Biochemist: The target is an ester cyclase from Pseudomonadota. Where does our 63-residue minibinder sit on it?

Structural biologist: Its two helices lie across a face made mostly of strands, where aromatic side chains and methionines are bordered by charged residues and loops. Every structure and outcome here is a prediction, with no binding measurements behind it.

Biochemist: The target sequence is: MTEYNETELKHIEIVKSLYTDVFDTGNCPVVNDYYHKGAKCHLRGKTLQVEEMKGGMAEFVEKHASISTSIESIFAVGDRTYARLNRQATLKGESQPRDIEIMVEKRFVDGKVAELWFMVDDEMYSEIWLKQQSA

The starting binder is: MSESDERDEADEERAERLEEILDEAAREAAESGGGNSEALEEAAEDLRRFARRLRERFRRRRR

Co-folded model of the target and the binder:
Amino acid sequence: MTEYNETELKHIEIVKSLYTDVFDTGNCPVVNDYYHKGAKCHLRGKTLQVEEMKGGMAEFVEKHASISTSIESIFAVGDRTYARLNRQATLKGESQPRDIEIMVEKRFVDGKVAELWFMVDDEMYSEIWLKQQSA
Amino acid sequence: MSESDERDEADEERAERLEEILDEAAREAAESGGGNSEALEEAAEDLRRFARRLRERFRRRRR
Repeated sequence: MTEYNETELKHIEIVKSLYTDVFDTGNCPVVNDYYHKGAKCHLRGKTLQVEEMKGGMAEFVEKHASISTSIESIFAVGDRTYARLNRQATLKGESQPRDIEIMVEKRFVDGKVAELWFMVDDEMYSEIWLKQQSA
Repeated sequence: MSESDERDEADEERAERLEEILDEAAREAAESGGGNSEALEEAAEDLRRFARRLRERFRRRRR
């Protein structure tokens, strides 16, 4: 494997656009442009549907005064991407940002995310997503 | 086993699987020997090391 094929390059560009179009801008409604309606998001052994994922995104964006995501490493192979992200975020009412390191795998079907797995060692961040599955 | 322990176990298992996937990807990139293989190998290795760090952190939280 000496270079990415056209599909792998496309997937990398989609991942880059997703963070600038959704997370860093707070534009949660465009999630449907990037994710299949039935897409599944896996975190901490739980599975979130797209609507629960959108809820987590909206809450994260609502709680923070600024959000900036950088892709520290990315690898594409076949229909999957693997990325290490740094999400720098400052809570509303505070002046100090915190860095959240995230590992994410995405599986693509027809240019949209069909499935993703993310891991993060930040309990507050995880709970924003997990609580979308109300008990 | 508590719900927190189940979550940490799931995270540890996922991180271990990612380490295996990314280790294989790094080896395949290295074997290609082409001009772009260094960049691909470096990316896969960075991700593998990150997955390992996460697995170790999740393991510590369980114990």

Each variant is made from the best design so far, the template, and compared with it. What happens on mutating the binder's serine 4 to aspartate?

Structural biologist: Computed binding stays about level. On the first helix, either side chain only grazes the target's Arg44, so the added negative charge finds no steady partner.

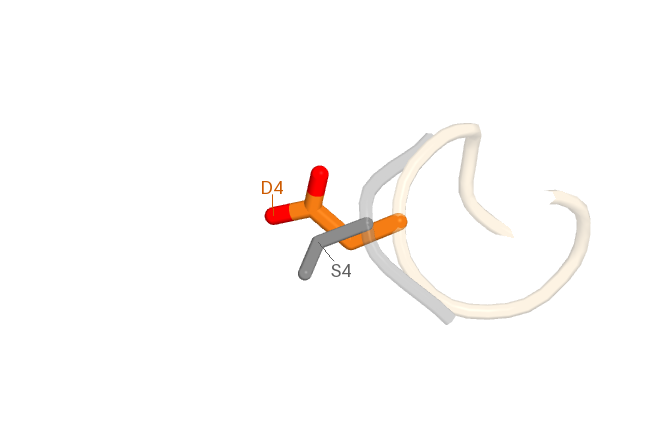
Serine 4 to aspartate, with the old side chain gray and the new one orange; target residues, blue in the close-ups, are too distant to appear here. Each close-up shows one of several predicted models, with close polar atoms joined by dashes; the text counts only contacts that most of the models share.

Biochemist: How about arginine 7 to methionine with aspartate 46 to tryptophan?

Structural biologist: That variant ranks worse. Met7 gives up a salt bridge to the target's Glu127. On the second helix, Asp46 hydrogen-bonds to target Ser73 and pairs with Arg84, whereas tryptophan just rests against the target's Arg84, Glu101 and Met103. The binder also shifts. The lost polar bonds may matter, but neither mutation can be singled out.

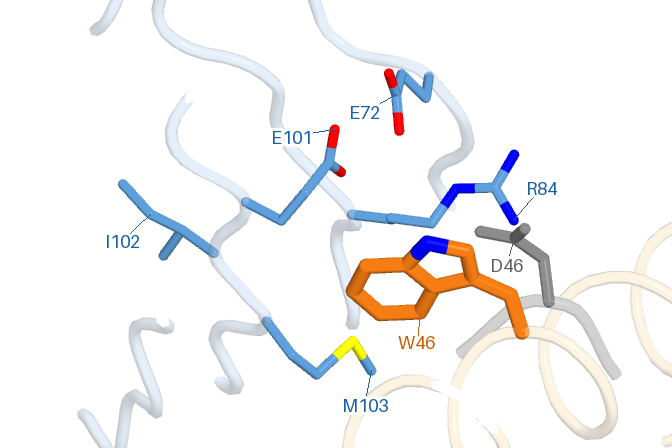
Aspartate 46 to tryptophan near target Arg84, Glu101 and Met103, with the old binder laid onto the new pose.

Biochemist: And arginine 7 to glutamine with phenylalanine 50 to leucine?

Structural biologist: The modelled interaction gets much weaker. Gln7 hydrogen-bonds to the target's Arg44 but no longer reaches its Glu127 or Leu130. On the second helix, Phe50 covers target Arg84, Glu101, Ile102 and Met103, and the smaller leucine loses Ile102. Either change could be responsible.

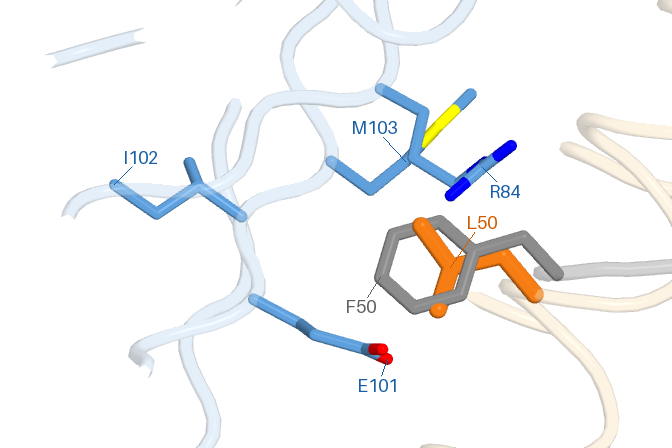
Phenylalanine 50 to leucine beside target Arg84, Glu101, Ile102 and Met103.

Biochemist: What does phenylalanine 58 to methionine do?

Structural biologist: Computed binding goes down sharply. Near the end of the second helix, the ring lies against the target's Met119 and Val120, while methionine makes no lasting contact. A flexible chain, though hydrophobic, apparently cannot replace that broad, rigid surface.

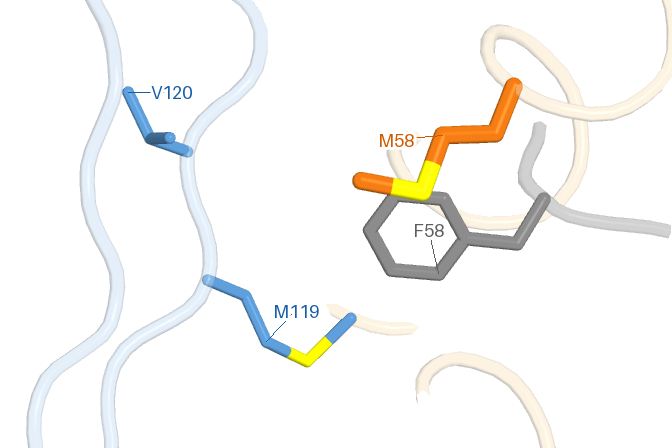
Phenylalanine 58 to methionine beside target Met119 and Val120.

Biochemist: And leucine 47 to valine?

Structural biologist: It is predicted to be damaging. From the middle of the second helix, Leu47 nestles among the target's Ser73, Ile74, Phe75, Tyr82, Ala83, Arg84 and Met103. Valine keeps only Met103, and the binder moves. One carbon shorter, it probably cannot fill the space.

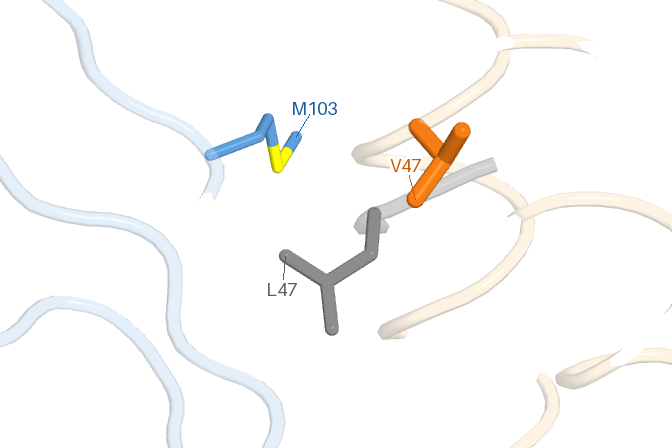
Leucine 47 to valine near target Met103, with the old binder laid onto the new pose.

Biochemist: What about arginine 53 to histidine?

Structural biologist: The ranking hardly moves. Arg53, on the second helix, sits near the target's similarly charged Arg84. Histidine removes that pairing but forms no steady contact, which suggests the repulsion costs little.

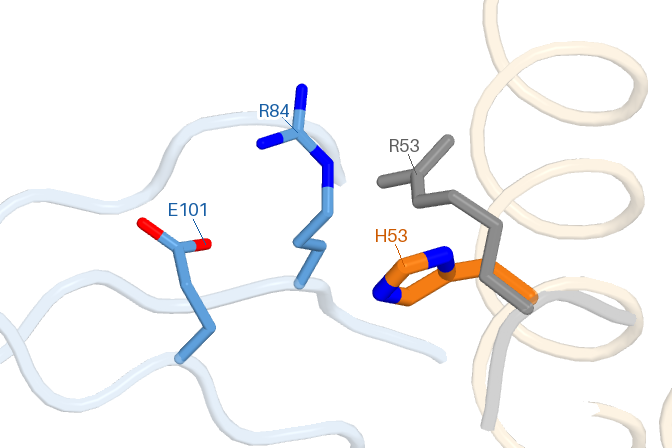
Arginine 53 to histidine near target Arg84 and Glu101.

Biochemist: How does glutamate 28 to leucine fare?

Structural biologist: It is predicted to be tolerated, with no gain. This first-helix glutamate only brushes the target's Met1, and leucine finds nothing on the target to settle against.

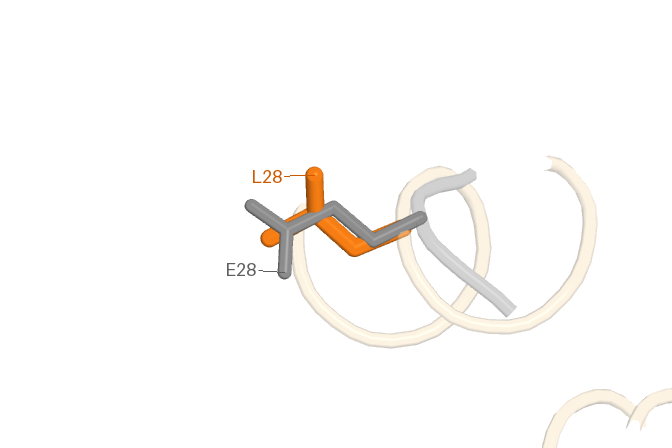
Glutamate 28 to leucine, with no target residue close enough to draw.

Biochemist: And alanine 44 to valine?

Structural biologist: The modelled interaction is about as strong as before. Both residues touch the target's Phe75 from the second helix. There seems to be room for a little more bulk, but valine reaches no new partner.

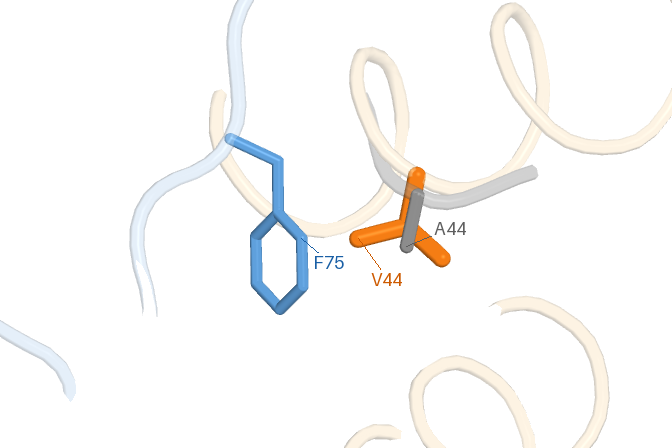
Alanine 44 to valine beside target Phe75.

Biochemist: What comes of arginine 7 to glycine with phenylalanine 50 to leucine?

Structural biologist: Computed binding goes down. Glycine has no side chain to reach the target's Glu127 or Leu130, and Leu50 again misses target Ile102. Suspicion falls on the leucine shared with the glutamine pairing, though neither variant isolates it. The contacts don't clearly explain why this drop is smaller.

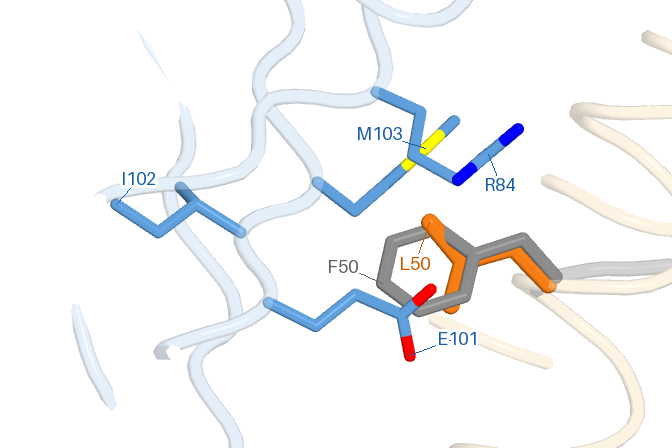
Phenylalanine 50 to leucine among target Arg84, Glu101, Ile102 and Met103.

Biochemist: And isoleucine 21 to asparagine with arginine 61 to glutamate?

Structural biologist: That ranks far worse. On the first helix, position 21 trades packing against the target's Tyr82 for a hydrogen bond to its Glu105. On the second, position 61 loses a salt bridge to target Asp121 and puts a negative charge near Glu123. The binder shifts too. Lost hydrophobic contact and charge repulsion could both contribute.

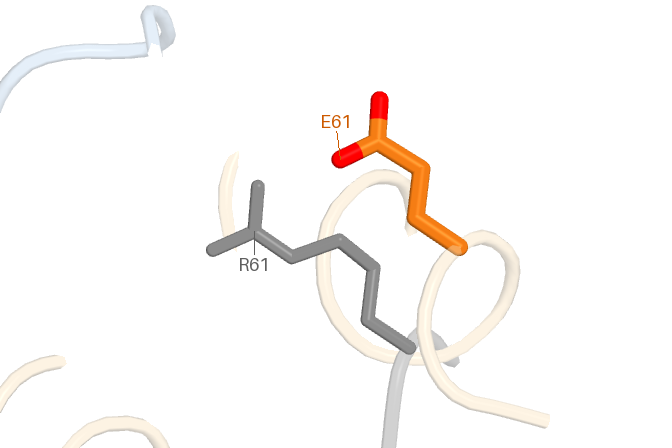
Arginine 61 to glutamate, with the old binder laid onto the new pose and no target residue near enough to draw.

Biochemist: What about alanine 15 to tyrosine?

Structural biologist: It is predicted to be very damaging. Either residue contacts the target's Met119 from the first helix, but with tyrosine, binder Leu22 moves from target Tyr82 to Phe75, and binder Ala44 loses Phe75. The large ring may disturb how the helices sit.

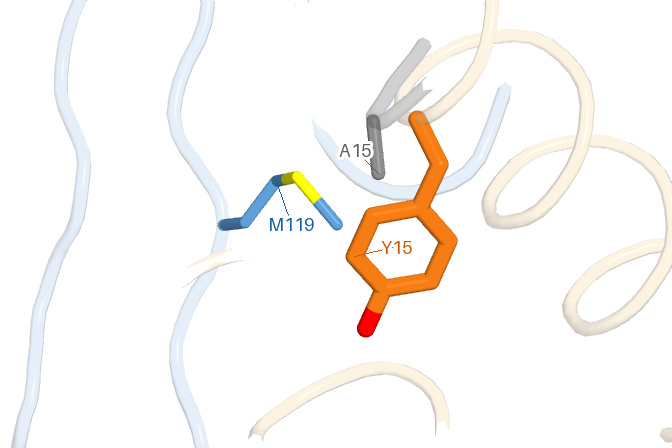
Alanine 15 to tyrosine beside target Met119.

Biochemist: And alanine 29 to serine?

Structural biologist: Computed binding is essentially unchanged. Late in the first helix, alanine skims the target's Met1 and serine skims its Phe75. Binder Asp11 loses its hydrogen bond to the backbone of target Arg44, as in several poorer variants, so that loss alone is unlikely to explain their decline.

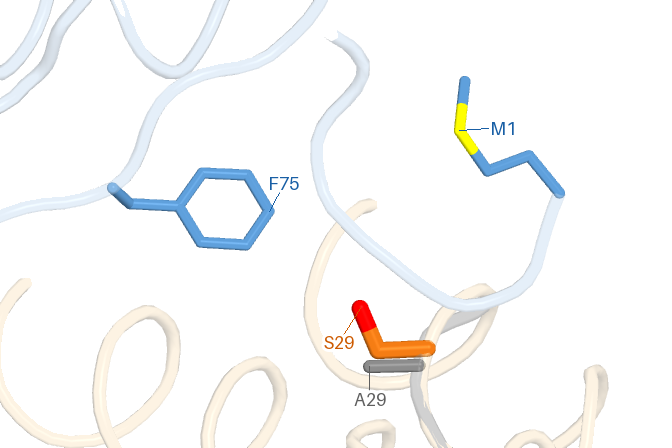
Alanine 29 to serine near target Met1 and Phe75.

Biochemist: How does aspartate 46 to glutamate compare?

Structural biologist: It ranks about the same, so the starting design remains the template. The longer acid keeps both the hydrogen bond to target Ser73 and the salt bridge to Arg84. Unlike tryptophan, it preserves the chemistry, which probably matters more than length here.

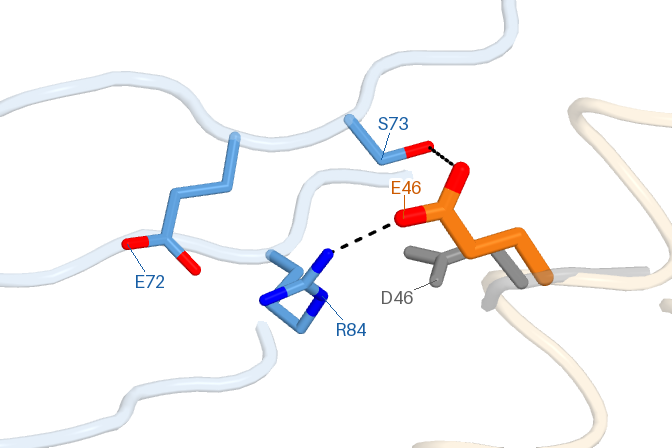
Aspartate 46 to glutamate near target Glu72, Ser73 and Arg84.

Biochemist: What about arginine 57 to tyrosine?

Structural biologist: The modelled interaction gets stronger, and this variant becomes the template. Arg57, on the second helix, forms a salt bridge with Asp121 in a target loop. Tyrosine still lies against that residue but hydrogen-bonds to its backbone. Elsewhere, binder Arg53 gains a salt bridge to target Glu101, while binder Arg61 loses its own to Asp121. The ring may fit the loop better, though the rearranged charges could also contribute.

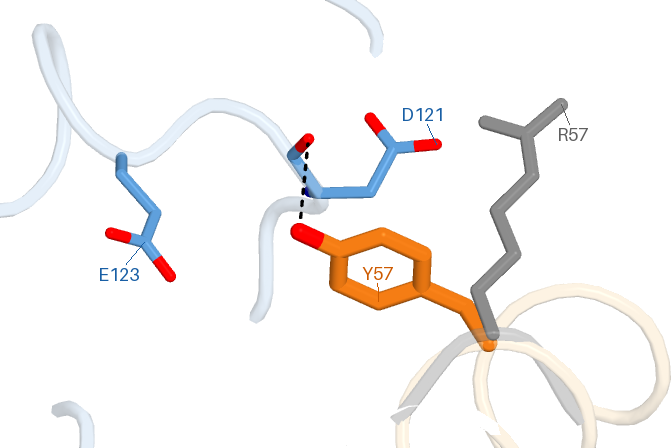
Arginine 57 to tyrosine near target Asp121 and Glu123.

Biochemist: On that template, what of leucine 54 to glutamine with tyrosine 57 to tryptophan?

Structural biologist: Computed binding falls steeply. Leu54, on the second helix, contacts the target's Met103, Met119 and Val120. Glutamine keeps Met119 and hydrogen-bonds to the Val120 backbone, but loses Met103. Trp57 stays against target Asp121 without tyrosine's hydrogen bond. A polar amide probably suits this greasy patch poorly, although the two effects cannot be separated.

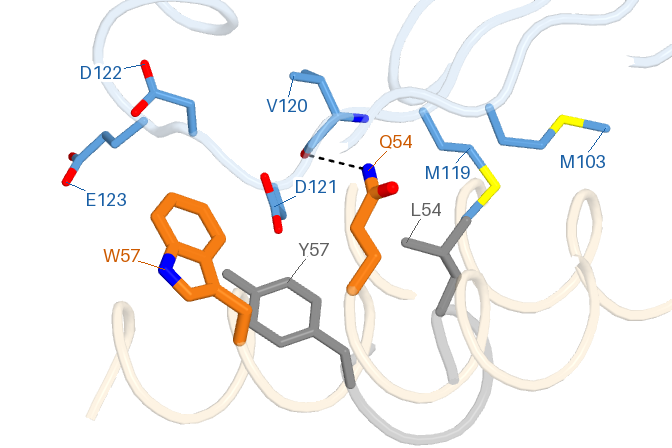
Leucine 54 to glutamine and tyrosine 57 to tryptophan near target Met103, Met119, Val120 and Asp121.

Biochemist: And leucine 47 to arginine?

Structural biologist: It ranks far below the template. Of leucine's target neighbours, only Met103 stays in contact. Arginine has plenty of length, so the likely trouble is its shape and charge in a largely hydrophobic spot beside the target's Arg84.

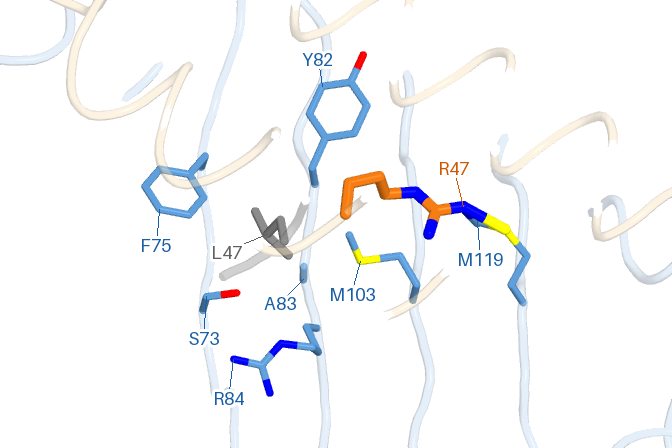
Leucine 47 to arginine among target Phe75, Tyr82, Arg84 and Met103.

Biochemist: What does phenylalanine 50 to leucine do by itself?

Structural biologist: The modelled interaction gets weaker. Leucine retains the target's Arg84 and Met103 but loses Glu101 and Ile102. This isolates a cost that the earlier pairings only suggested, probably because the flat ring covers more of the strand surface.

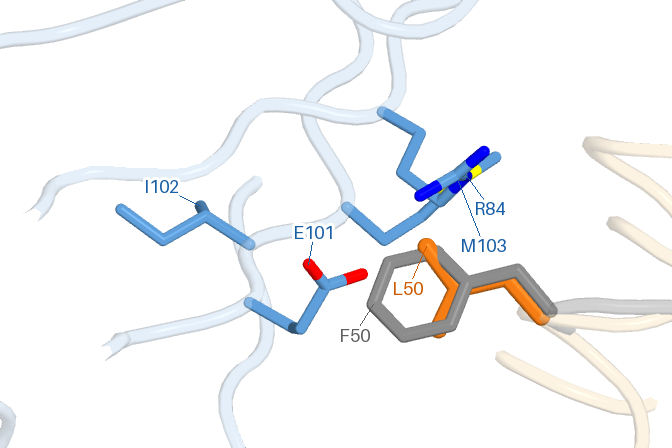
Phenylalanine 50 to leucine next to target Arg84, Glu101, Ile102 and Met103.

Biochemist: How about asparagine 36 to valine with leucine 47 to tryptophan?

Structural biologist: Together they are predicted to be highly damaging. Position 36, early in the second helix, scarcely meets the target's Glu3 either way. Trp47 touches target Met103 and Val104 but abandons leucine's other partners. Excess bulk is a plausible cause, consistent with valine and arginine also fitting poorly there, though Val36 may contribute.

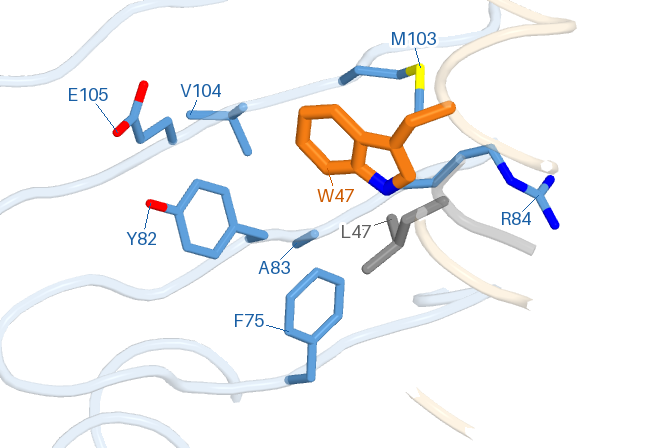
Leucine 47 to tryptophan among target Phe75, Tyr82, Met103 and Val104.

Biochemist: And arginine 7 to glutamine with alanine 25 to leucine?

Structural biologist: Computed binding goes up, and both first-helix mutations enter the template. Gln7 replaces a like-charge encounter with the target's Arg44 with a hydrogen bond. Leu25 keeps alanine's contact with target Phe75 and extends to Val77. Both look chemically sensible, but neither appears alone, and Gln7 also occurs in a much poorer variant with Leu50, so the credit belongs to the pair.

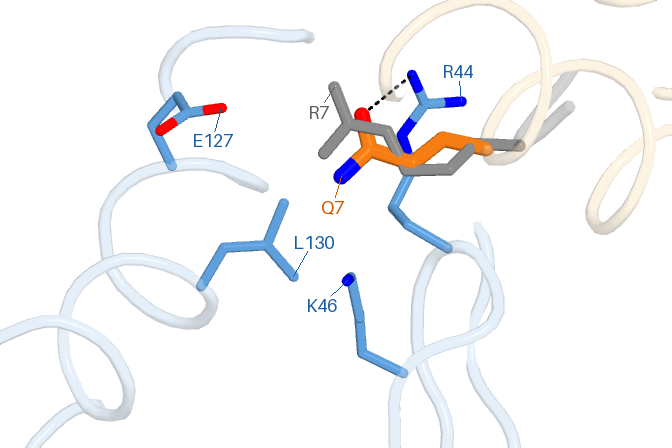
Arginine 7 to glutamine near target Arg44, Lys46, Glu127 and Leu130.

Biochemist: Which design comes out best overall?

Structural biologist: The one combining arginine 7 to glutamine, alanine 25 to leucine and arginine 57 to tyrosine. It ranks far better than the start, and its interface is predicted with confidence. Its sequence is: MSESDEQDEADEERAERLEEILDELAREAAESGGGNSEALEEAAEDLRRFARRLREYFRRRRR

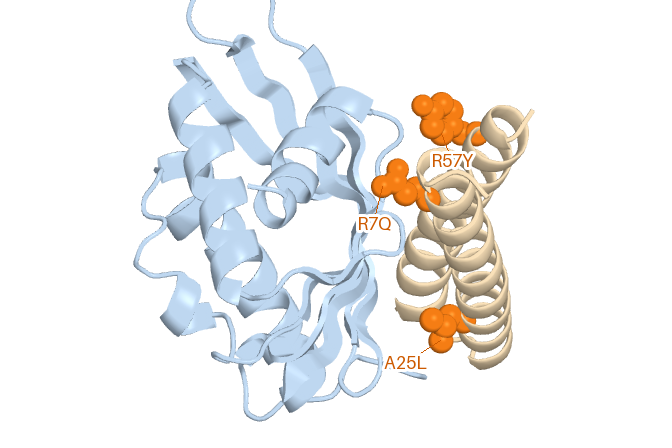
The final complex, with the target pale blue, the binder pale orange and the side chains that differ from the start as orange spheres.

Biochemist: So what does this target want from a binder?

Structural biologist: The predictions favor a closely fitted hydrophobic core. That means leucine at binder position 47, among the target's Phe75, Tyr82 and Met103, and aromatic rings at 50 and 58, over target Ile102 and Met119 respectively. They favor keeping position 15 small and, less certainly because the evidence comes from paired mutations, keeping 21 and 54 hydrophobic.

Around that core, they favor an acid at 46 for the target's Ser73 and Arg84, tyrosine at 57 against its Asp121, and glutamine at 7 together with leucine at 25. The best design also retains salt bridges from binder Glu3 to target Lys46, from binder Asp8 and Asp11 to target Arg44, and from binder Arg14 to target Glu105, though no variant tests those positions.

The predictions argue against shrinking, enlarging or charging position 47, replacing the rings at 50 and 58 with aliphatic chains, or crowding position 15, and possibly against an acid at 61. The substitutions at 4, 28, 29, 44 and 53 make little difference to computed binding.